The target was the Activator of Hsp90 ATPase homologue 1/2-like C-terminal domain-containing protein from Leptospiraceae.

Target sequence: METRSIVKEFQFDYPLMRVWNAVTVNEELIHWLADKVTGRPKEGANFAWTWRLGMEGDLTTNGIYKKIIPFKELILLWQDHPAGEIELKLEFHSLGEDSSKLVVTNSGYPVGDKYDVWIEAASEGWEEEGKHLREYLKKS

Starting minibinder sequence: SSAGGHLFPRFYTLLTVVVEENKELSEKELAELARYYIKKLDEAVEAGWTDEEVAELFRELLREIRS

This is the structural model for those sequences.
């Protein structure tokens, strides 16, 4: 099966624990990622991210927490992604007392013209969400 | 709510609507059309448009696709 991935790296001037909490605590996620987040991080548990789009209604995406290694790794698997079985892997690295790196791997996009736009959109989307996370960490 | 709004749900929605409204197009044609709409939003955010301006553009693009 031929699939493609994108990889994004974000360095932060914050401790790893701060970044881990920003990504795993639903009350933090609603400040930078989505308007509503349900499902607490536990292997096999469902999650849902909801965005309010105004008169266009709400968009909700659903999946499961496929793997969780505390303070090191998260893998999310979408169950309703139009491009197929799409995974998001988040890897957390300490770079020092007040410095950390988050490596984002978004994978499962089939090879082919039909899916090119999905992976391109994902690349732009994760780049922007990385900026939102940085802004959130600065304010909090 | 953040600056520029959340692009993921708007990209997701634009992509799904383009595909749904243009089922007769080839996969290559659909990709080109989808890129056209995605790029319009992306350029507005990069140009520093407000959340409200981006949301209004998003609605206009959806109307265009559905017309």
């Amino acid at each position: 099966m031929e699939t493609r991935s994108i990889v994004k790296e974000f360095q932060f001037d914050y401790p790893l624990m701060r970044v881990w909490n920003a990504v795993t605590v639903n009350e933090e996620l609603i400040h930078w990622l989505a308007d509503k987040v349900t499902g607490r991080p536990k292997e096999g548990a469902n999650f849902a991210w909801t965005w309010r789009l105004g008169m266009e209604g709400d968009l909700t995406t659903n999946g499961i927490y496929k793997k969780i290694i505390p303070f090191k790794e998260l893998i999310l698997l979408w169950q309703d992604h139009p491009a197929g079985e799409i995974e998001l892997k988040l890897e957390f690295h300490s770079l020092g007392e007040d410095s950390s790196k988050l490596v984002v791997t978004n994978s499962g996009y089939p090879v082919g013209d039909k899916y090119d736009v999905w992976i391109e959109a994902a690349s732009e989307g994760w780049e922007e969400e990385g900026k939102h996370l940085r802004e959130y960490l600065k304010k909090s | 709510s953040s600056a520029g709004g959340h692009l993921f749900p708007r990209f997701y929605t634009l992509l799904t609507v383009v595909v749904e409204e243009n089922k007769e197009l080839s996969e290559k044609e659909l990709a080109e059309l989808a890129r056209y709409y995605i790029k319009k939003l992306d350029e507005a955010v990069e140009a520093g448009w407000t959340d409200e301006e981006v949301a209004e553009l998003f609605r206009e693009l959806l109307r265009e696709i559905r017309s």

Binding was never measured; all structures and outcomes described here are computed predictions.

In the Pro9→Gln variant, predicted binding was weaker than in the starting design. Pro9, in the binder's first helix, had rested against target Trp51 and Leu53. Glutamine kept Trp51, traded Leu53 for Leu59 and hydrogen-bonded to target Glu129, while binder His6 lost its own bond to Glu129 and binder Leu7 left target Glu128. A compact, nonpolar ring probably suited this hydrophobic patch better, and proline stayed.

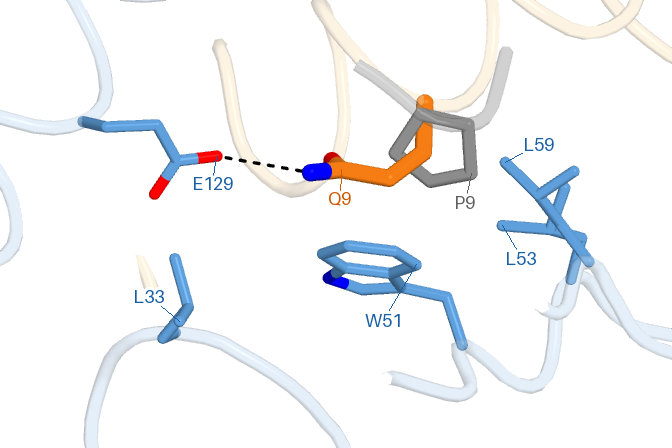
Pro9→Gln, with the old side chain in gray, the new one in orange, and target residues including Trp51, Leu53 and Glu129 in blue. Only one of the repeated predictions is pictured each time, with dashes for its possible hydrogen bonds; only those that persist from model to model count as bonds in the text.

For predicted binding, Ala34→Leu was inconsequential. Alanine, in the second helix, had touched target Val117, and leucine reached Lys114 as well. The site evidently had room for a larger side chain without rewarding it, and the mutation was not kept.

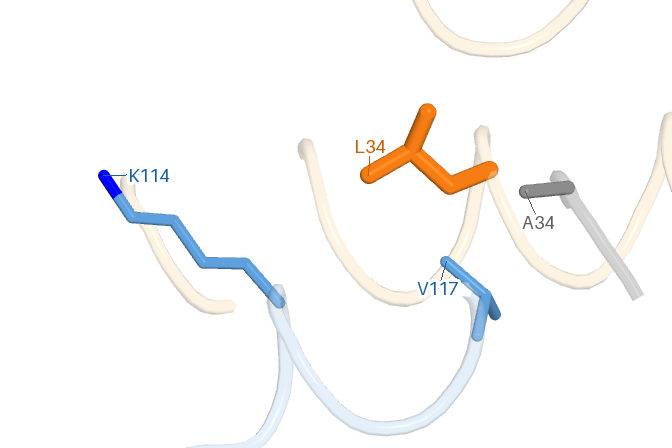
Ala34→Leu beside target Lys114 and Val117.

The computed consequence of His6→Phe was preserved binding. This first-helix histidine had lain against target Leu33 and Trp51 and hydrogen-bonded to Glu129, whereas phenylalanine only grazed target His132. Histidine stayed, although its contacts seemed dispensable.

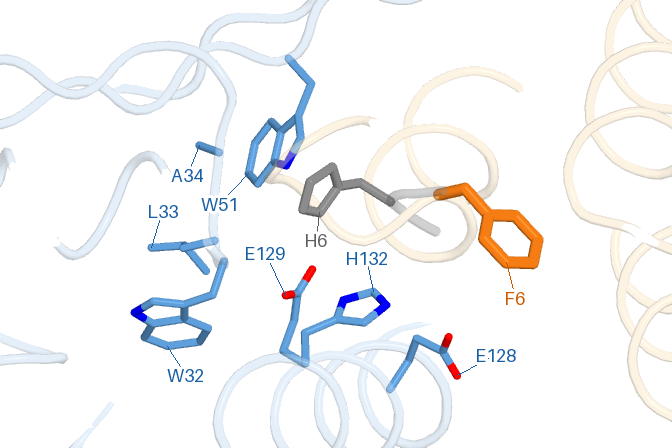
His6→Phe with target Leu33, Trp51, Glu129 and His132.

With Tyr12→Lys, predicted affinity worsened. From the first helix, tyrosine had nestled among target Leu59, Thr61, Pro82 and Trp118 and hydrogen-bonded to the backbone of Asp80. Lysine could not be placed reliably, so its contacts were unknown, but a flexible, charged chain was plausibly a poor substitute for a ring in this largely nonpolar pocket.

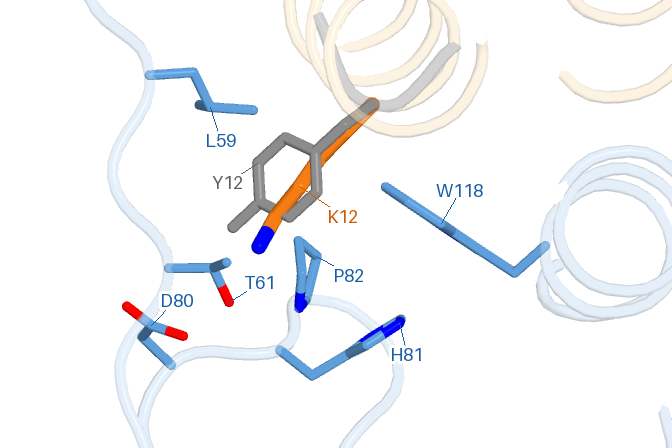
Tyr12→Lys among target Leu59, Thr61, Asp80, Pro82 and Trp118.

The Val45→Arg design was predicted to bind about as strongly as the start, still the best design so far. Valine, in the second helix, had made no lasting contact with the target, while arginine formed a salt bridge with target Glu128. The new charge pair brought no clear advantage, perhaps because water competed for both partners.

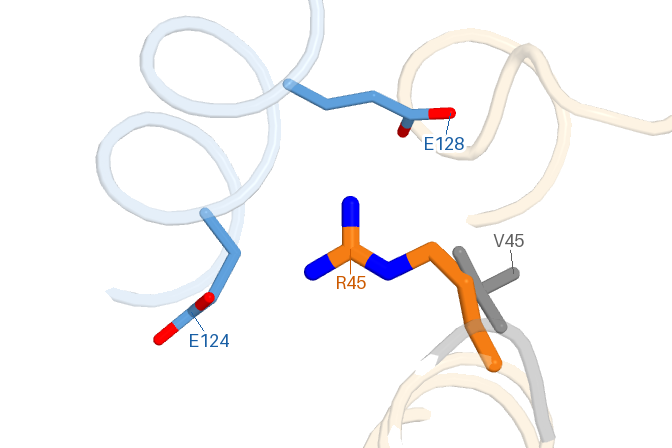
Val45→Arg near target Glu124 and Glu128.

For modelled binding, Arg59→Pro made little difference. Arginine, in the third helix, had only brushed target Glu56, and proline had no consistent partner. Arginine apparently offered little to lose, and proline was not adopted.

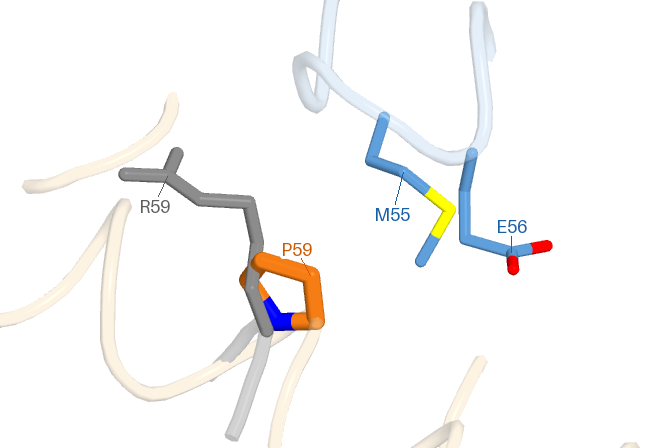
Arg59→Pro beside target Met55 and Glu56.

Val45→Ile left predicted binding essentially preserved. Neither side chain engaged the target steadily. Elsewhere, binder Ala3 replaced Pro9 against target Leu53, and the backbone of binder Gly5 hydrogen-bonded to target His132. With both a charged and a nonpolar replacement tolerated, position 45 looked permissive, and valine stayed.

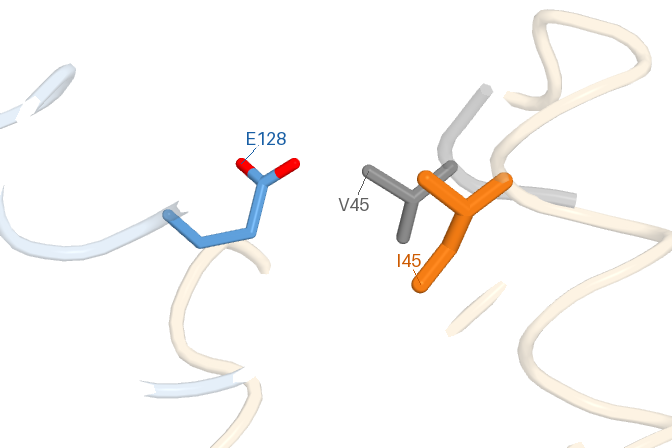
Val45→Ile with target Glu128.

After Glu27→Pro, computed affinity was maintained. Both residues, in the second helix, leaned on target Lys114, which suggested that a negative charge was not required there. The start remained the best design so far.

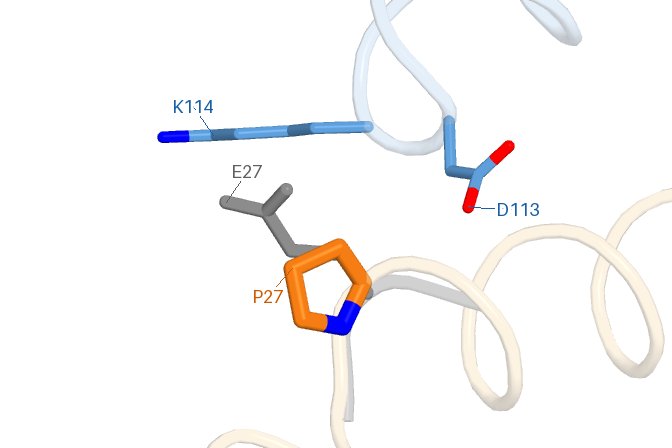
Glu27→Pro beside target Asp113 and Lys114.

In the Arg59→Asp variant, predicted binding was stronger than in the best design so far. Where arginine had skimmed target Glu56, aspartate settled against the loop of Gly54, Met55 and Glu56 and hydrogen-bonded to the backbone of the latter two. A short carboxylate can accept bonds from backbone amides, which neither the arginine nor the proline side chain can do, and this probably explained the gain. Binder Arg10 also gained a bond to the backbone of target Leu53, while binder Arg66 lost its salt bridge to Glu56. Asp59 was carried forward.

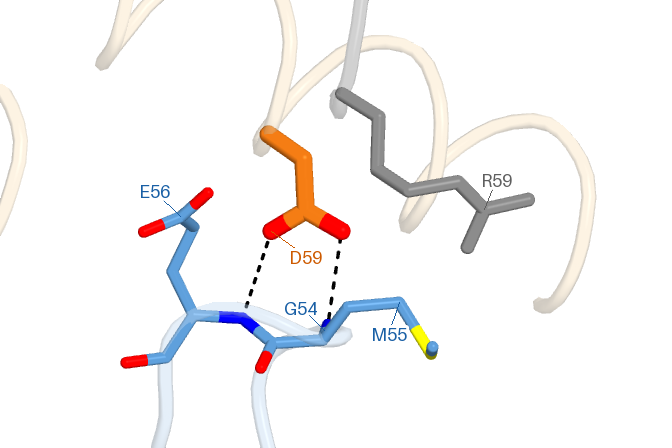
Arg59→Asp with target Gly54, Met55 and Glu56.

For predicted binding, adding Arg10→Gln to the Asp59 design was harmful. Arginine had reached from the first helix to lie along target Leu53 and bond to its backbone, whereas glutamine held no stable contact. The shorter side chain presumably could not span the gap, and new contacts elsewhere, including a backbone bond between binder Ala3 and target Arg52, did not compensate.

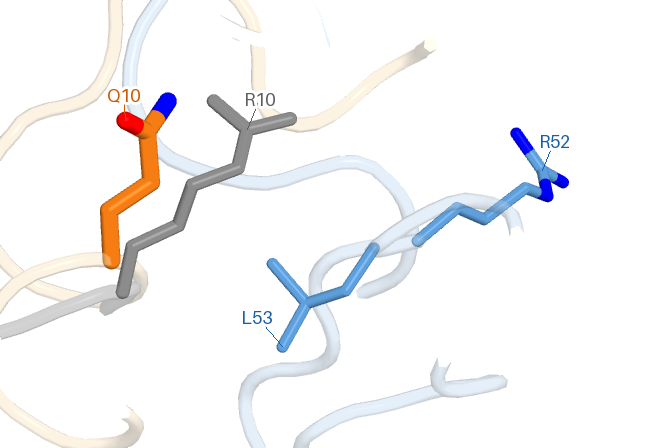
Arg10→Gln near target Arg52 and Leu53.

The modelled consequence of Glu27→Lys was weakened binding. Both side chains touched target Lys114, so the contacts alone did not explain the result. Since neutral proline had been tolerated, repulsion between the two lysines was a likelier cause than loss of the acid.

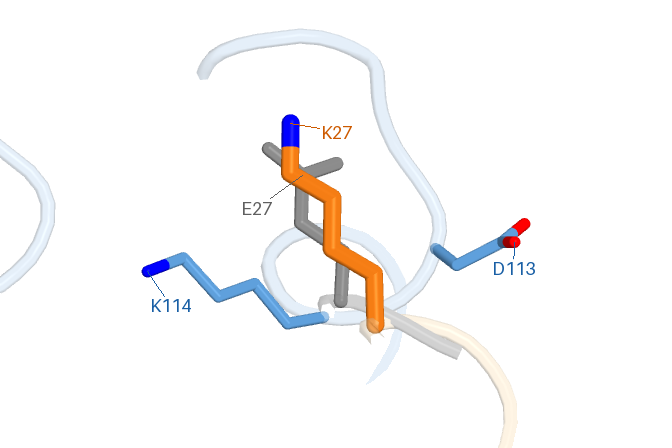
Glu27→Lys with target Asp113 and Lys114.

With Leu15→Met, expected affinity was maintained. Leucine, in the first helix, had covered target Val117 and Trp118, and methionine extended to Ala121 too. The wider reach may have been offset by the cost of ordering a more flexible chain, and methionine was not taken forward.

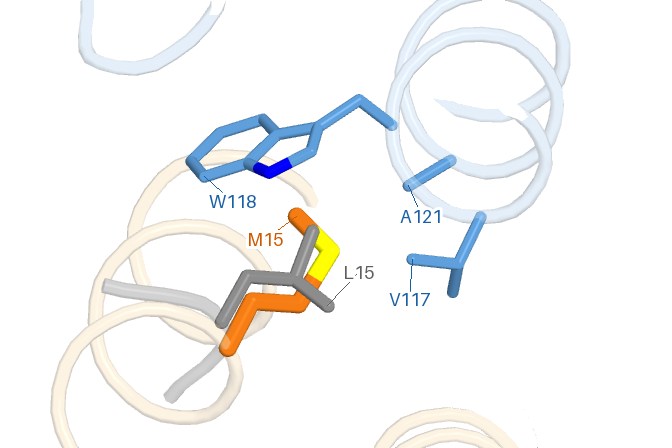
Leu15→Met beside target Val117, Trp118 and Ala121.

The Tyr12→Arg design was predicted to bind more weakly than the best design so far. Arginine retained tyrosine's contacts with target Leu59, Thr61, His81, Pro82 and Trp118, kept the bond to the Asp80 backbone and added a salt bridge to Asp80. Nothing in those contacts accounted for the decline. Together with the lysine result, it suggested a cost for burying a positive charge in place of an aromatic ring.

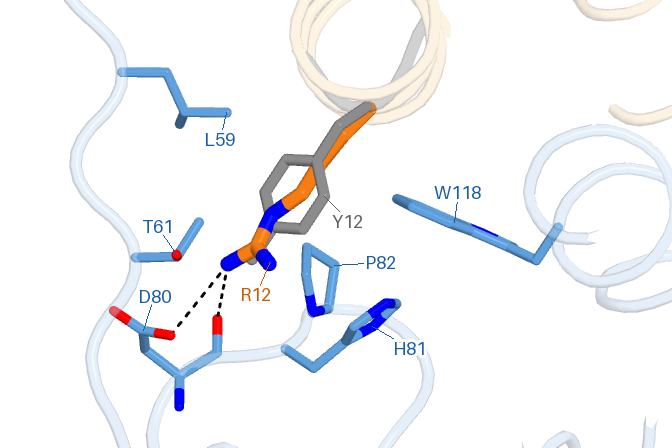
Tyr12→Arg among target Leu59, Thr61, Asp80, His81, Pro82 and Trp118.

For computed binding, Arg35→Val was detrimental. This second-helix arginine had touched target Val117 and formed a salt bridge with Glu120, and valine kept only the nonpolar contact. The missing charge pair was a likely cause, although binder Phe8 also withdrew from target Ala121 and Ala122, and binder Arg10 lost its bond to the target backbone.

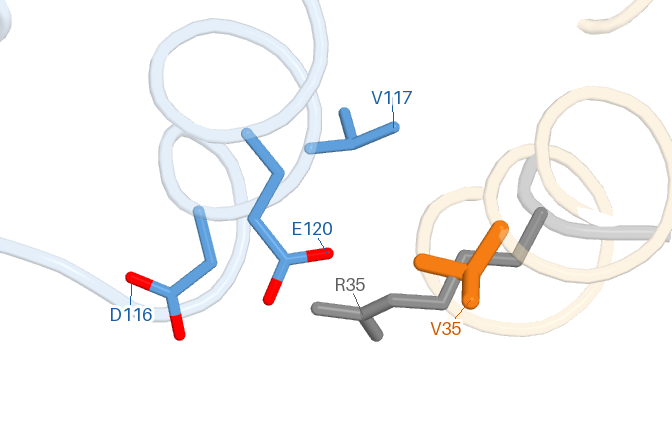
Arg35→Val near target Asp116, Val117 and Glu120.

Phe8→Ser resulted in weakened predicted binding. The ring, in the first helix, had lain across target Ala121, Ala122 and Gly125, while serine reached only Gly125. Such small residues leave a shallow hollow on a helix, which probably needed a large nonpolar group to fill it. Binder His6 and Thr13 lost contacts as well.

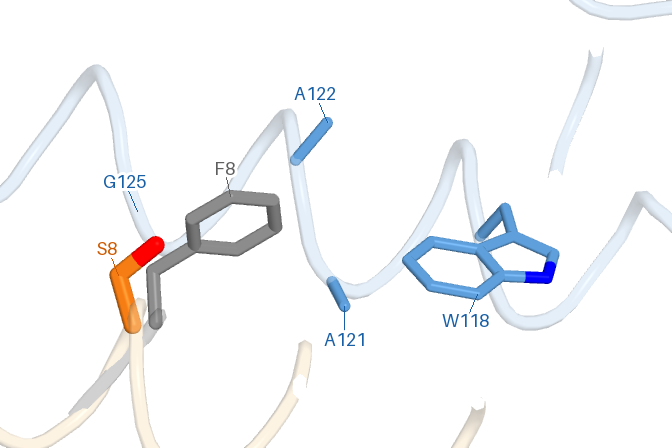
Phe8→Ser with target Trp118, Ala121, Ala122 and Gly125.

After Phe11→Arg, predicted affinity improved over the Asp59 design. Phenylalanine, in the first helix, had sat against target Ala121 and Glu124. Arginine kept the Ala121 contact and formed salt bridges with target Glu124 and Glu128, so a positive charge seemed a better match for this acidic stretch of helix. Arg11 was carried forward with Asp59.

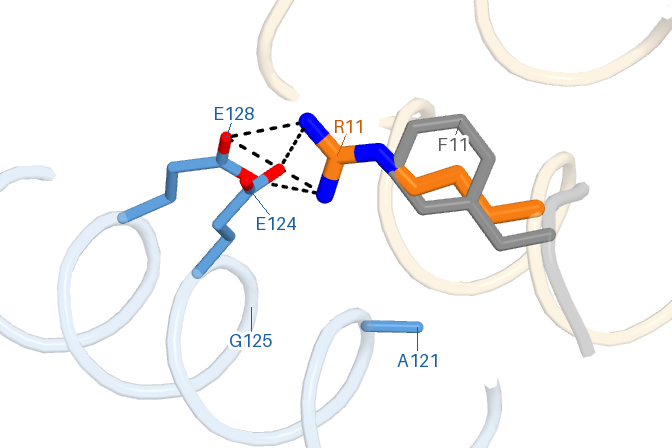
Phe11→Arg beside target Ala121, Glu124 and Glu128.

In the Leu15→Ile variant, modelled binding was stronger than in the best design so far. Isoleucine met the same target residues as leucine, Val117 and Trp118. Elsewhere, binder Ala34 regained target Val117, and target Glu124 lost both its salt bridge to binder Arg11 and its unfavorable closeness to binder Asp42. These mixed changes gave no clear explanation, though branching near the backbone may have fitted the patch better than leucine or methionine did. Ile15 was kept.

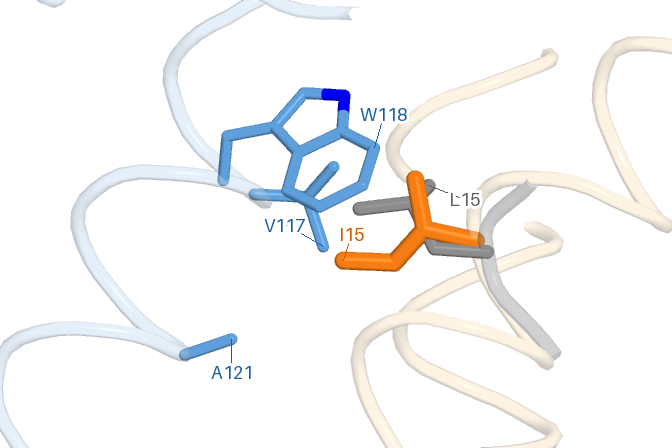
Leu15→Ile with target Val117, Trp118 and Ala121.

The best design overall was Phe11→Arg + Leu15→Ile + Arg59→Asp. Its predicted binding was far better than that of the start, and its interface was modelled with confidence.

Final sequence: SSAGGHLFPRRYTLITVVVEENKELSEKELAELARYYIKKLDEAVEAGWTDEEVAELFDELLREIRS

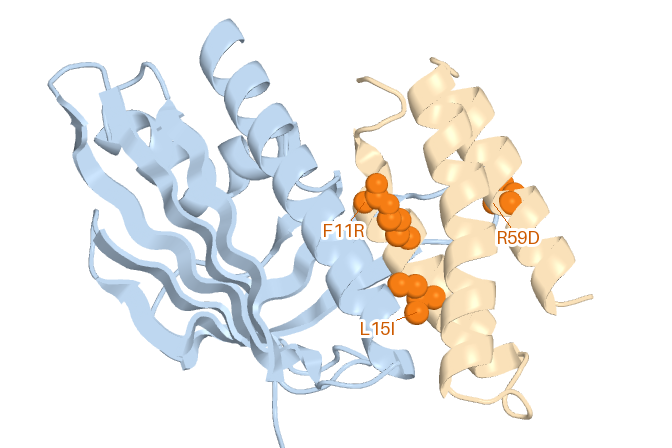
The whole final complex, with the target in pale blue, the binder in pale orange and the side chains of Arg11, Ile15 and Asp59 as orange spheres.

The predictions favored a binder whose first helix supplied the nonpolar core of the interface: a large ring at position 8 over target Ala122 and Gly125, proline at 9 against Trp51 and Leu53, tyrosine at 12 in the pocket around Leu59, Pro82 and Trp118, and isoleucine at 15 on Val117 and Trp118. Around that core, they favored binder arginines at 11 and 35 facing target Glu128 and Glu120, with binder Arg10 and Asp59 hydrogen-bonding to the backbone of the target loop from Leu53 to Glu56. Binder positions 6, 34 and 45 tolerated the replacements tried without benefiting. The changes to avoid were a positive charge at 12 or 27, a small polar residue at 8, glutamine at 9, and shorter, neutral replacements for the arginines at 10 and 35.